Client: The target is the B5 domain of the phenylalanine--tRNA ligase beta subunit from Anaeromyxobacter dehalogenans.

Target sequence: VASPEVRMRWDRPAQVLGMPVSREDARRILLSLGFEERASDGDAVSFGVPSWRVDVSIEEDLVEEIVRTLGYDAIPE

Starting antibody Fv: VH: QITLKESGPTLVKPTQTLTLTCTFSGFSLNTPGTEVSWIRQPPGKALEWLALIWHTDLKINNPSLKSRLTVTKDTSKNQVVLTMTNMDPVDTATYYCARGKIGLNFDYWGQGTLVTVSS VL: DIQMTQSPSSLSTSVGDRVTITCRASQGISSYLAWYQQKPGKAPKLLIYEANKLQSGVASRFSGSGSGTDFTFTISSLQPEDVATYFCQQRYDTPRTFGQGTKLEIK

This is the structural model for those sequences.
Amino acid sequence: VASPEVRMRWDRPAQVLGMPVSREDARRILLSLGFEERASDGDAVSFGVPSWRVDVSIEEDLVEEIVRTLGYDAIPE
Amino acid sequence: QITLKESGPTLVKPTQTLTLTCTFSGFSLNTPGTEVSWIRQPPGKALEWLALIWHTDLKINNPSLKSRLTVTKDTSKNQVVLTMTNMDPVDTATYYCARGKIGLNFDYWGQGTLVTVSS
Amino acid sequence: DIQMTQSPSSLSTSVGDRVTITCRASQGISSYLAWYQQKPGKAPKLLIYEANKLQSGVASRFSGSGSGTDFTFTISSLQPEDVATYFCQQRYDTPRTFGQGTKLEIK
């Protein structure tokens, strides 16, 4: 049985956003959206894609989800 | 003014289940990016992060204690509850709840409650 | 888990001295490191976040530096009220982990 999954480099969200995004931040966001953490090789991780997210198929799609969530979470002060 | 306070038993016998409540004010756990974490500190030893619950109900437990911990929230009461099963004397520690926000560290802590586990 | 190793484990020095504490991570954590102060019987207080950023309301004599695996915490001129234990903490990856602490005393 094929499991849809997408590989994402851990540093990629921070690179795209130009701001800090730790592995903890990225993991927490994707897990909360229903993605499932799978294999990791130190620099990258594969996430299982929920069956209802037919719109997520490449790394950029995962990064976009992280960006969208951070846009709701204004850094306070 | 943001505050957090831990409450619950201060003495627990080995094998019993510990239930601690964190009651907070000045913020809502429904606010995007907000978390409440539980951290403990055995007397004279390093802090150990236990678990978090996030505004989305995502819960993450420290893998070393994962099967023993349950975290729940009641946002209408501004409370987070930690349940820890099968307590042992090595679990004697001061237990803290703390607020965090995504991208930040623990900026507000409760005063802590010492839980002693002994016969 | 990412291990955080602090040194020294304790330090005794004089008021007015410069204090330096180091923290080493077992793998790269970029700049996702914080420093906390904890006085006896009290909860930790956040002093430094993202390795070198001063938390609001914290005295300017406290500072941090470093990235990757090696980090330094500095008190430029020790004051009597700085007697405490100091901890580093990483938030790069789960689980968040703390250093064992450095107990700072005045001679």
């Amino acid at each position: 049985v094929a499991s849809p999954e997408v590989r994402m480099r851990w540093d990629r969200p921070a690179q795209v956003l130009g701001m800090p995004v730790s592995r903890e931040d990225a993991r927490r966001i994707l897990l909360s959206l229903g993605f499932e953490e799978r294999a990791s090789d130190g620099d990258a991780v594969s996430f299982g894609v929920p069956s209802w997210r037919v719109d997520v198929s490449i790394e950029e799609d995962l990064v976009e989800e992280i960006v969208r969530t951070l846009g709701y979470d204004a850094i306070p002060e | 003014q943001i505050t957090l306070k831990e409450s619950g038993p201060t003495l627990v016998k080995p094998t019993q289940t510990l239930t601690l409540t964190c009651t907070f004010s000045g913020f809502s756990l429904n606010t995007p990016g907000t978390e409440v974490s539980w951290i403990r500190q055995p007397p004279g030893k390093a802090l150990e992060w236990l678990a978090l619950i996030w505004h989305t109900d995502l819960k993450i437990n420290n893998p070393s204690l994962k099967s023993r911990l349950t975290v729940t929230k009641d946002t209408s009461k501004n409370q987070v509850v930690l349940t820890m099963t099968n307590m042992d004397p090595v679990d004697t520690a001061t237990y803290y709840c703390a607020r965090g926000k995504i991208g930040l560290n623990f900026d507000y802590w409760g005063q802590g409650t010492l839980v002693t586990v002994s016969s | 888990d990412i291990q955080m190793t602090q040194s020294p484990s304790s330090l005794s020095t004089s008021v007015g001295d410069r204090v330096t504490i180091t923290c080493r991570a077992s793998q790269g954590i970029s700049s996702y490191l914080a420093w906390y102060q904890q006085k006896p019987g009290k909860a930790p207080k956040l002093l430094i976040y993202e390795a070198n950023k001063l938390q609001s309301g914290v005295a300017s004599r406290f500072s941090g530096s470093g990235s990757g695996t090696d980090f330094t915490f500095t008190i430029s001129s020790l004051q009597p009220e700085d007697v405490a234990t100091y901890f580093c903490q990483q938030r790069y990856d789960t689980p968040r982990t703390f250093g064992q602490g450095t107990k700072l005393e005045i001679k």

Consultant: All structures and binding effects here are model predictions, so experiments might show something different.

Client: Number each chain sequentially, with H: for heavy, L: for light and no prefix for the target. What's the likely effect of H:L104I?

Consultant: Likely no real change. In CDR-H3, H:Leu104 only grazes Pro76, while isoleucine rests against it. Hydrogen bonds shift elsewhere, but swapping similar hydrophobic side chains seems to matter little. The starting design remains our template, the best so far.

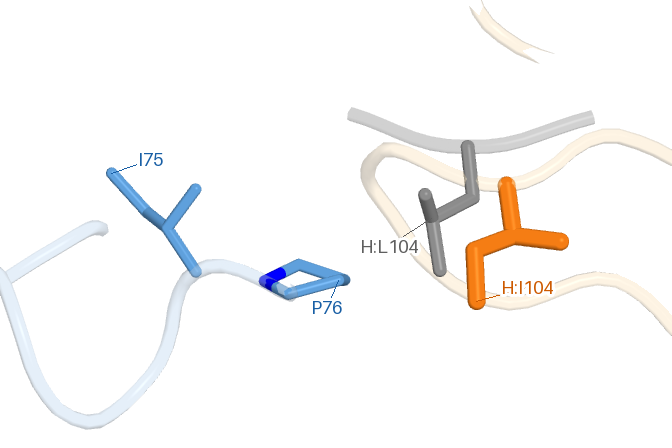
H:L104I beside Ile75 and Pro76, with the old side chain gray, the new one orange and target residues blue. In every panel, a dashed line is a polar contact in that particular model; the discussion ignores those that don't recur across predictions.

Client: Suppose H:K101H were present. Would the antibody become a poorer binder?

Consultant: No, a better one is predicted. This CDR-H3 residue trades Pro76 for Ala74 in the same target loop, while H:Ile102 loses Leu70. A compact, mostly neutral ring may suit that nonpolar stretch better than charged lysine. This becomes the template.

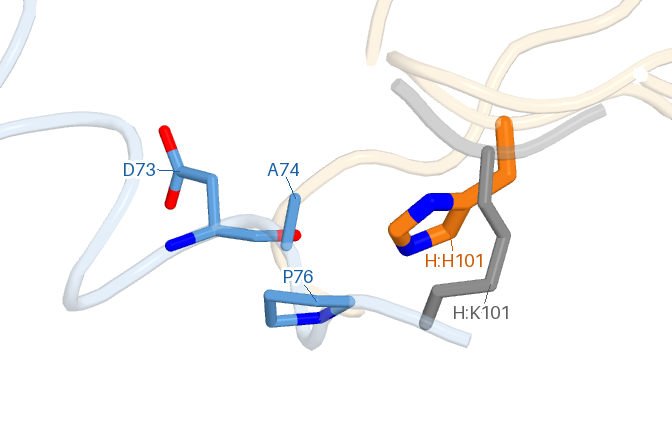
H:K101H with Asp73, Ala74 and Pro76.

Client: Would H:T56K help or hurt the interaction?

Consultant: Hurt, by prediction. Either CDR-H2 residue touches Ser32, but H:Leu58 now loses that serine, and H:Ile102 and H:Gly103 lose Asp25. The loosened hold on this helix may outweigh new contacts with Leu70 and Asp73. The template stands.

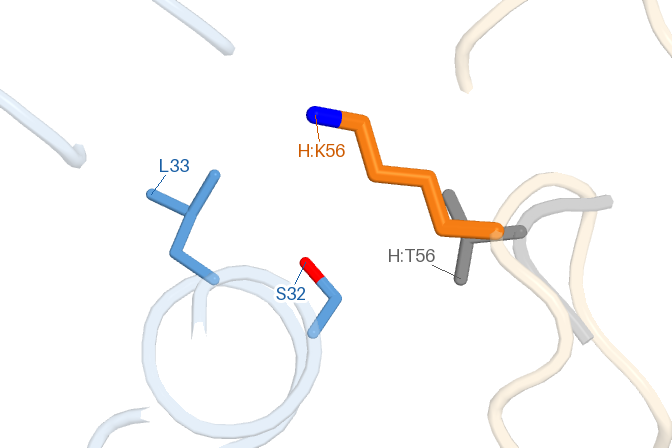
H:T56K with Ser32 and Leu33.

Client: Quick sanity check on H:I60V: gain, loss, or wash?

Consultant: A predicted loss. H:Ile60 in CDR-H2 has no lasting contact, whereas valine meets Arg28. However, its neighbors lose Leu31 and Ser32, suggesting the loop settles less favorably. The change is dropped.

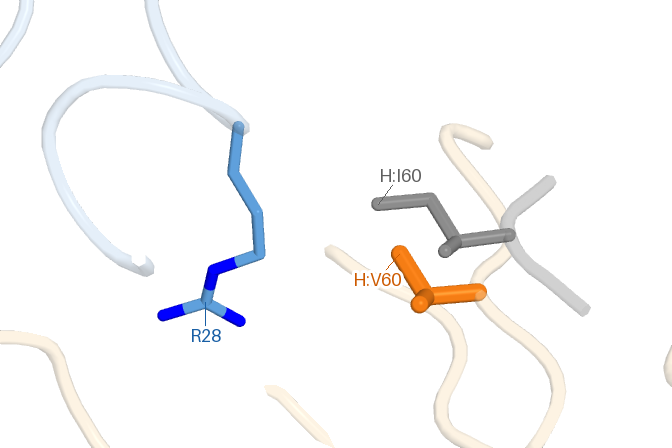
H:I60V with Arg28.

Client: What's the likely effect of H:T56K, H:L58V, L:Y32I and L:T94S together?

Consultant: Likely a gain in binding, and all four enter the template. H:Lys56 now forms a salt bridge with Asp73, while the smaller H:Val58 keeps only Ser32. In CDR-L1, L:Ile32 gives up tyrosine's hydrogen bonds but still covers Pro20, Val21 and Ser22. In CDR-L3, L:Ser94 hydrogen-bonds to Glu24 instead of Arg27. No single change can be credited, though the lysine's value may depend on its neighbors.

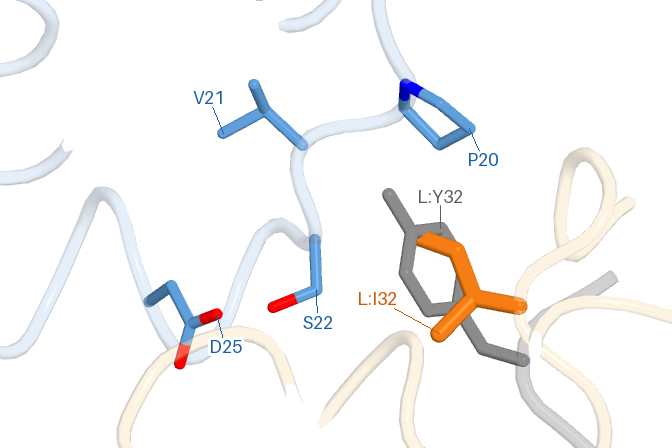
L:Y32I with Pro20, Val21, Ser22 and Asp25.

Client: Suppose H:D57N, H:I102L, H:L104G and H:N105D were present. Would binding be poorer?

Consultant: No, it is expected to be about as good. H:Leu102 keeps Asp25, Arg28, Ile29 and Leu70 but loses Asp73 and Ala74. H:Asp105 gains a backbone hydrogen bond to Glu77, perhaps offset by their like charges. H:Asn57 and H:Gly104 hardly engage the target. The template stays.

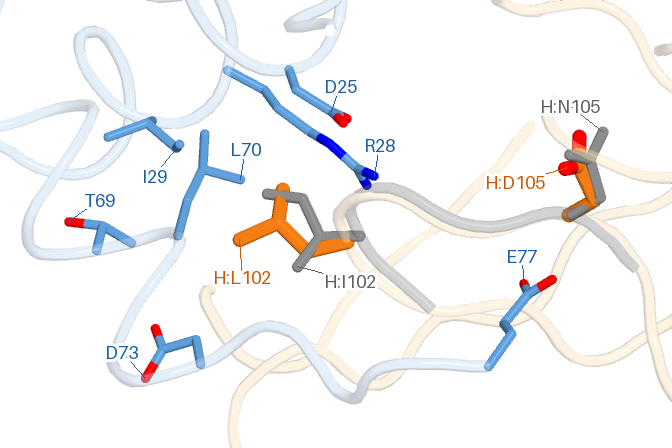
H:I102L and H:N105D with Asp25, Arg28, Ile29, Leu70 and Glu77.

Client: Would L:E50F help or hurt?

Consultant: It is predicted to hurt badly. L:Glu50 in CDR-L2 lies against Pro20, and with phenylalanine the antibody cannot be reliably placed on the target. The ring may be too bulky, or the charge may matter, but there are no dependable contacts to tell us. Glutamate stays.

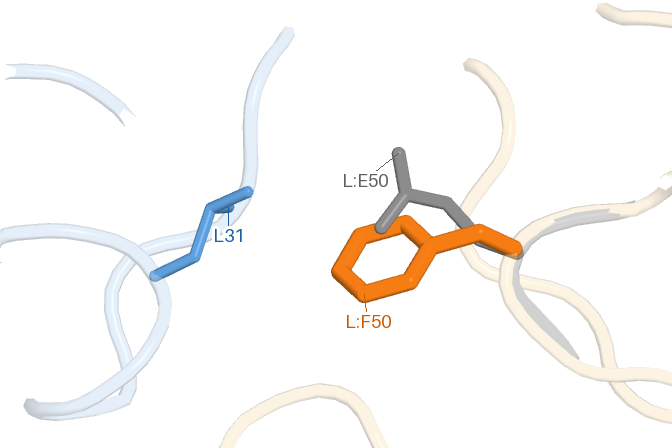
L:E50F with Leu31, the old binder laid onto the new pose.

Client: H:G33L, H:K56T, H:I60L and L:I32N: gain, loss, or wash?

Consultant: A computed loss, so none is kept. H:Thr56 hydrogen-bonds to Ser32 but forfeits the Asp73 salt bridge, H:Leu60 loses Arg28, and polar L:Asn32 only skims the loop that isoleucine covers. H:Leu33 in CDR-H1 makes just glancing contact. Thinner packing and the lost charge pair could both contribute.

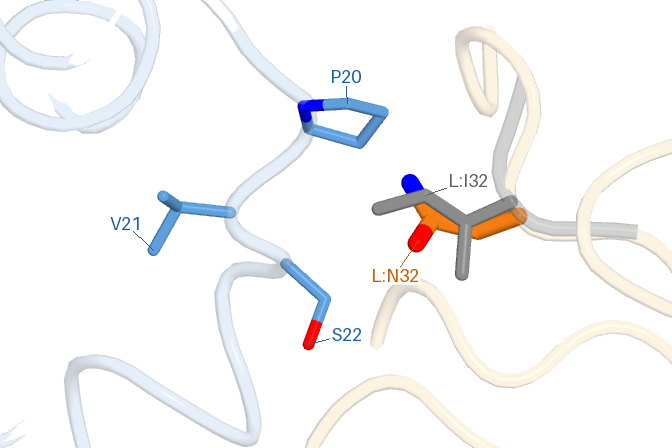
L:I32N with Pro20, Val21 and Ser22.

Client: What's the likely effect of H:G33L, H:H101R, H:L104Y and L:I32H?

Consultant: Likely a large loss in binding. H:Leu33 reaches Asp73 and Ala74, but H:Arg101 lacks the hydrogen bond that histidine makes to the Asp73 backbone. H:Tyr104 finds no stable partner, and L:His32 loses Val21. H:Ile102 also leaves Ile29 and Leu70, which may be costly because these are hydrophobic contacts. The template holds.

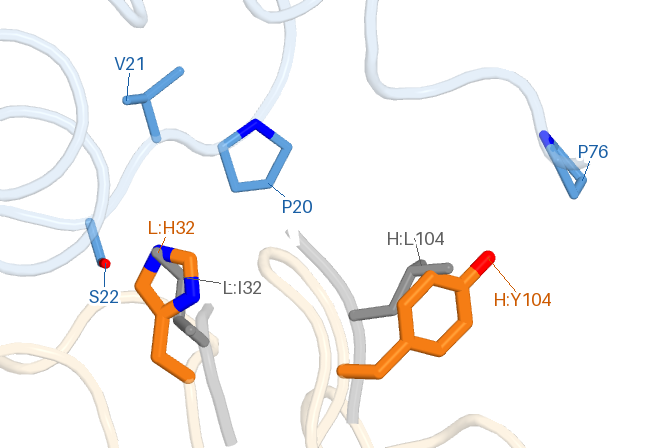
L:I32H and H:L104Y with Pro20, Val21, Ser22 and Pro76.

Client: Suppose H:I102V, L:E50I, L:R91H and L:R96Y were present. Would that make a poorer binder?

Consultant: Yes, a far poorer one, as modelled. The shorter H:Val102 retains only Asp25, and L:Ile50 loses Pro20. Replacing the CDR-L3 arginines removes salt bridges to Asp25 and Glu24, and a hydrogen bond from L:Tyr96 to Arg28 apparently cannot compensate. Nothing carries forward.

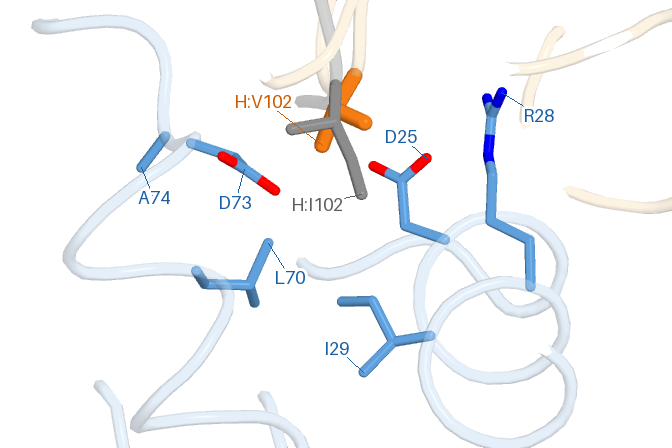
H:I102V with Asp25, Arg28, Ile29, Leu70, Asp73 and Ala74.

Client: Would H:G33L, H:H101M, H:G103P and H:L104Y help or hurt?

Consultant: Hurt severely, the predictions say, and no trustworthy arrangement emerges. In the template, which stays, H:His101 hydrogen-bonds to the Asp73 backbone, and the H:Gly103 backbone to Asp25. Methionine lacks histidine's polar ring, while proline has no backbone NH and stiffens a loop. Either might contribute, but this round cannot separate the changes.

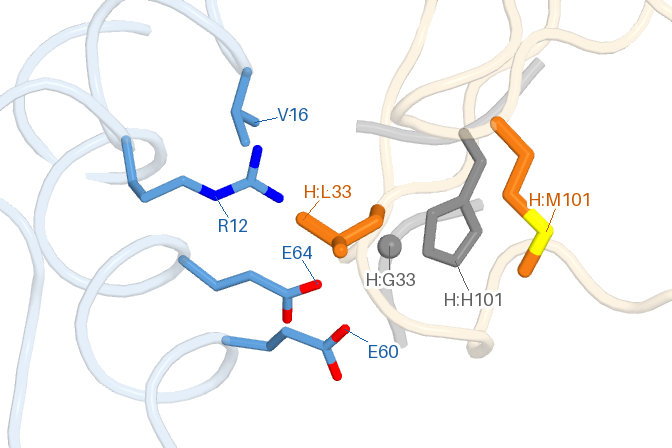
H:G33L and H:H101M with Arg12, Val16, Glu60 and Glu64, the old binder laid onto the new pose.

Client: Quick check on H:G33N, H:W54F, H:G103R and L:Y92E: gain, loss, or wash?

Consultant: A predicted wash, leaving the template unchanged. H:Phe54 preserves an aromatic contact with Arg28, and H:Asn33 stays peripheral. H:Arg103 keeps the backbone bond to Asp25 and reaches Met19 and Leu70. L:Glu92 keeps the backbone bonds to Arg23 and Glu24, trading tyrosine's other contacts for an Arg23 salt bridge. The surviving backbone bonds may explain this tolerance.

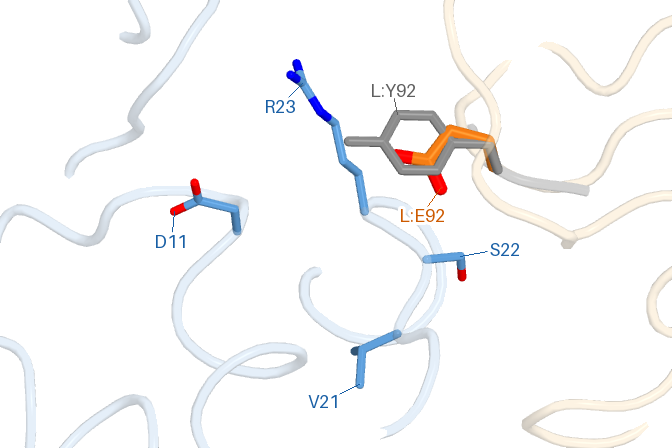
L:Y92E with Asp11, Val21, Ser22 and Arg23.

Client: What's the likely effect of H:I60V, H:I102L, H:L104G and H:F106D?

Consultant: Likely a gain in binding, making this the template. H:Val60 keeps Glu24 and Arg28, H:Leu102 keeps all of isoleucine's partners except Ala74, and neither H:Gly104 nor H:Asp106 holds a contact. H:Val58 gains Leu31, but the L:Arg91 salt bridge and H:His101 hydrogen bond disappear, so the contacts don't explain the gain. Since H:I102L and H:L104G also appear in the neutral sixth round, their companions seem to matter.

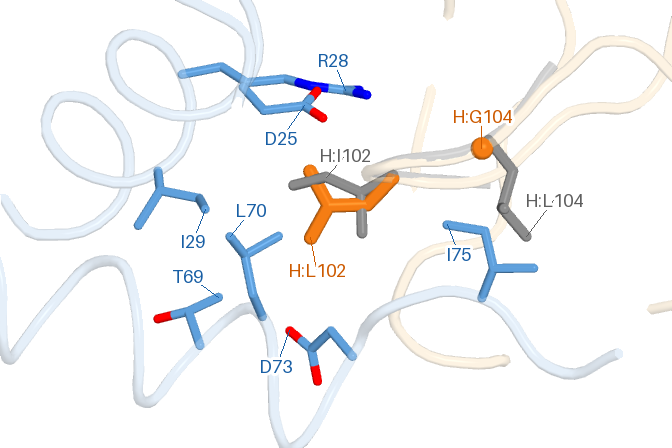
H:I102L and H:L104G with Asp25, Arg28, Ile29, Leu70, Asp73 and Ile75.

Client: Suppose H:G33L alone were added. Would binding be poorer?

Consultant: Yes, slightly poorer by prediction. Glycine only brushes Asp73, while leucine lies against Asp73 and Ala74. The extra contact brings no benefit, perhaps because it shields a charged group from water or restricts the loop. Glycine stays.

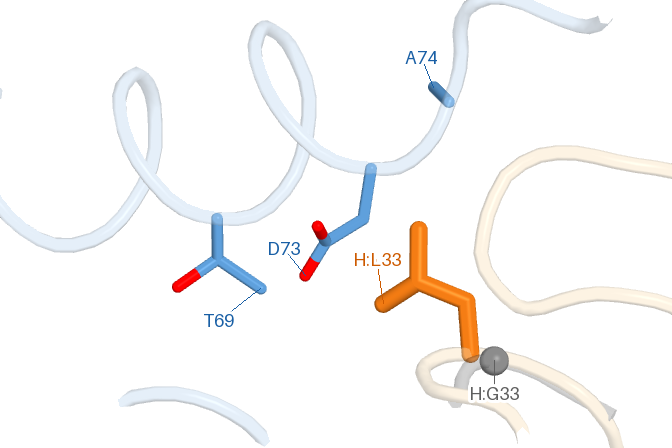
H:G33L with Thr69, Asp73 and Ala74.

Client: Would H:W54E, H:L102N, H:G103T and L:D93Y help or hurt?

Consultant: They are expected to hurt greatly, and no credible pose remains. The changes remove the aromatic ring on Arg28, the hydrophobic side chain on Ile29 and Leu70, and the acid paired with Arg27. Losing these together plausibly undoes the interface. The template is retained.

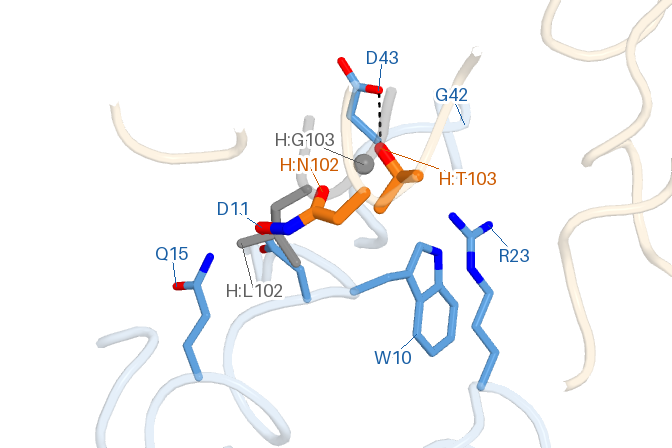
H:L102N and H:G103T with Trp10, Asp11, Gln15 and Arg23, the old binder laid onto the new pose.

Client: Which design is best overall?

Consultant: The one from round thirteen, predicted to bind far better than the start, with a confidently modelled interface. It carries H:T56K, H:L58V, H:I60V, H:K101H, H:I102L, H:L104G, H:F106D, L:Y32I and L:T94S.

Final design: VH: QITLKESGPTLVKPTQTLTLTCTFSGFSLNTPGTEVSWIRQPPGKALEWLALIWHKDVKVNNPSLKSRLTVTKDTSKNQVVLTMTNMDPVDTATYYCARGHLGGNDDYWGQGTLVTVSS VL: DIQMTQSPSSLSTSVGDRVTITCRASQGISSILAWYQQKPGKAPKLLIYEANKLQSGVASRFSGSGSGTDFTFTISSLQPEDVATYFCQQRYDSPRTFGQGTKLEIK

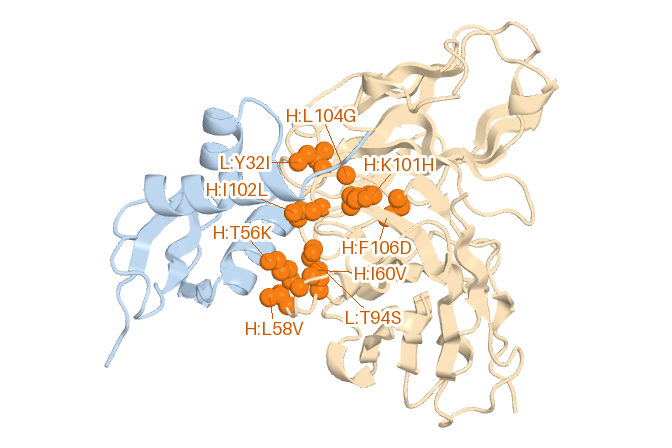
The whole final complex, with the target pale blue, the binder pale orange and side chains that differ from the start as orange spheres.

Client: What does this target want from a binder?

Consultant: The predictions favor a hydrophobic center with matched charges around it. Leucine or isoleucine at H:102 spans the helical surface from Asp25 and Ile29 to Leu70, and an aromatic at H:54 covers Arg28. H:Glu35 pairs with Arg28, L:Asp93 with Arg27, and L:Arg96 with Glu24. H:103 and L:92 supply backbone hydrogen bonds that can survive quite different side chains.

At the edges, they favor histidine at H:101, the only gain traced to a single change, and L:Ile32 and L:Glu50 against the Pro20 loop. H:Lys56 and H:Val60 seem to depend on context, since each loses alone yet belongs to an improved combination.

They argue strongly against phenylalanine at L:50 and mildly against leucine at H:33. On evidence from combined changes only, they also disfavor a smaller or polar residue at H:102, proline at H:103, and removing the charges that pair with Glu24 and Arg27.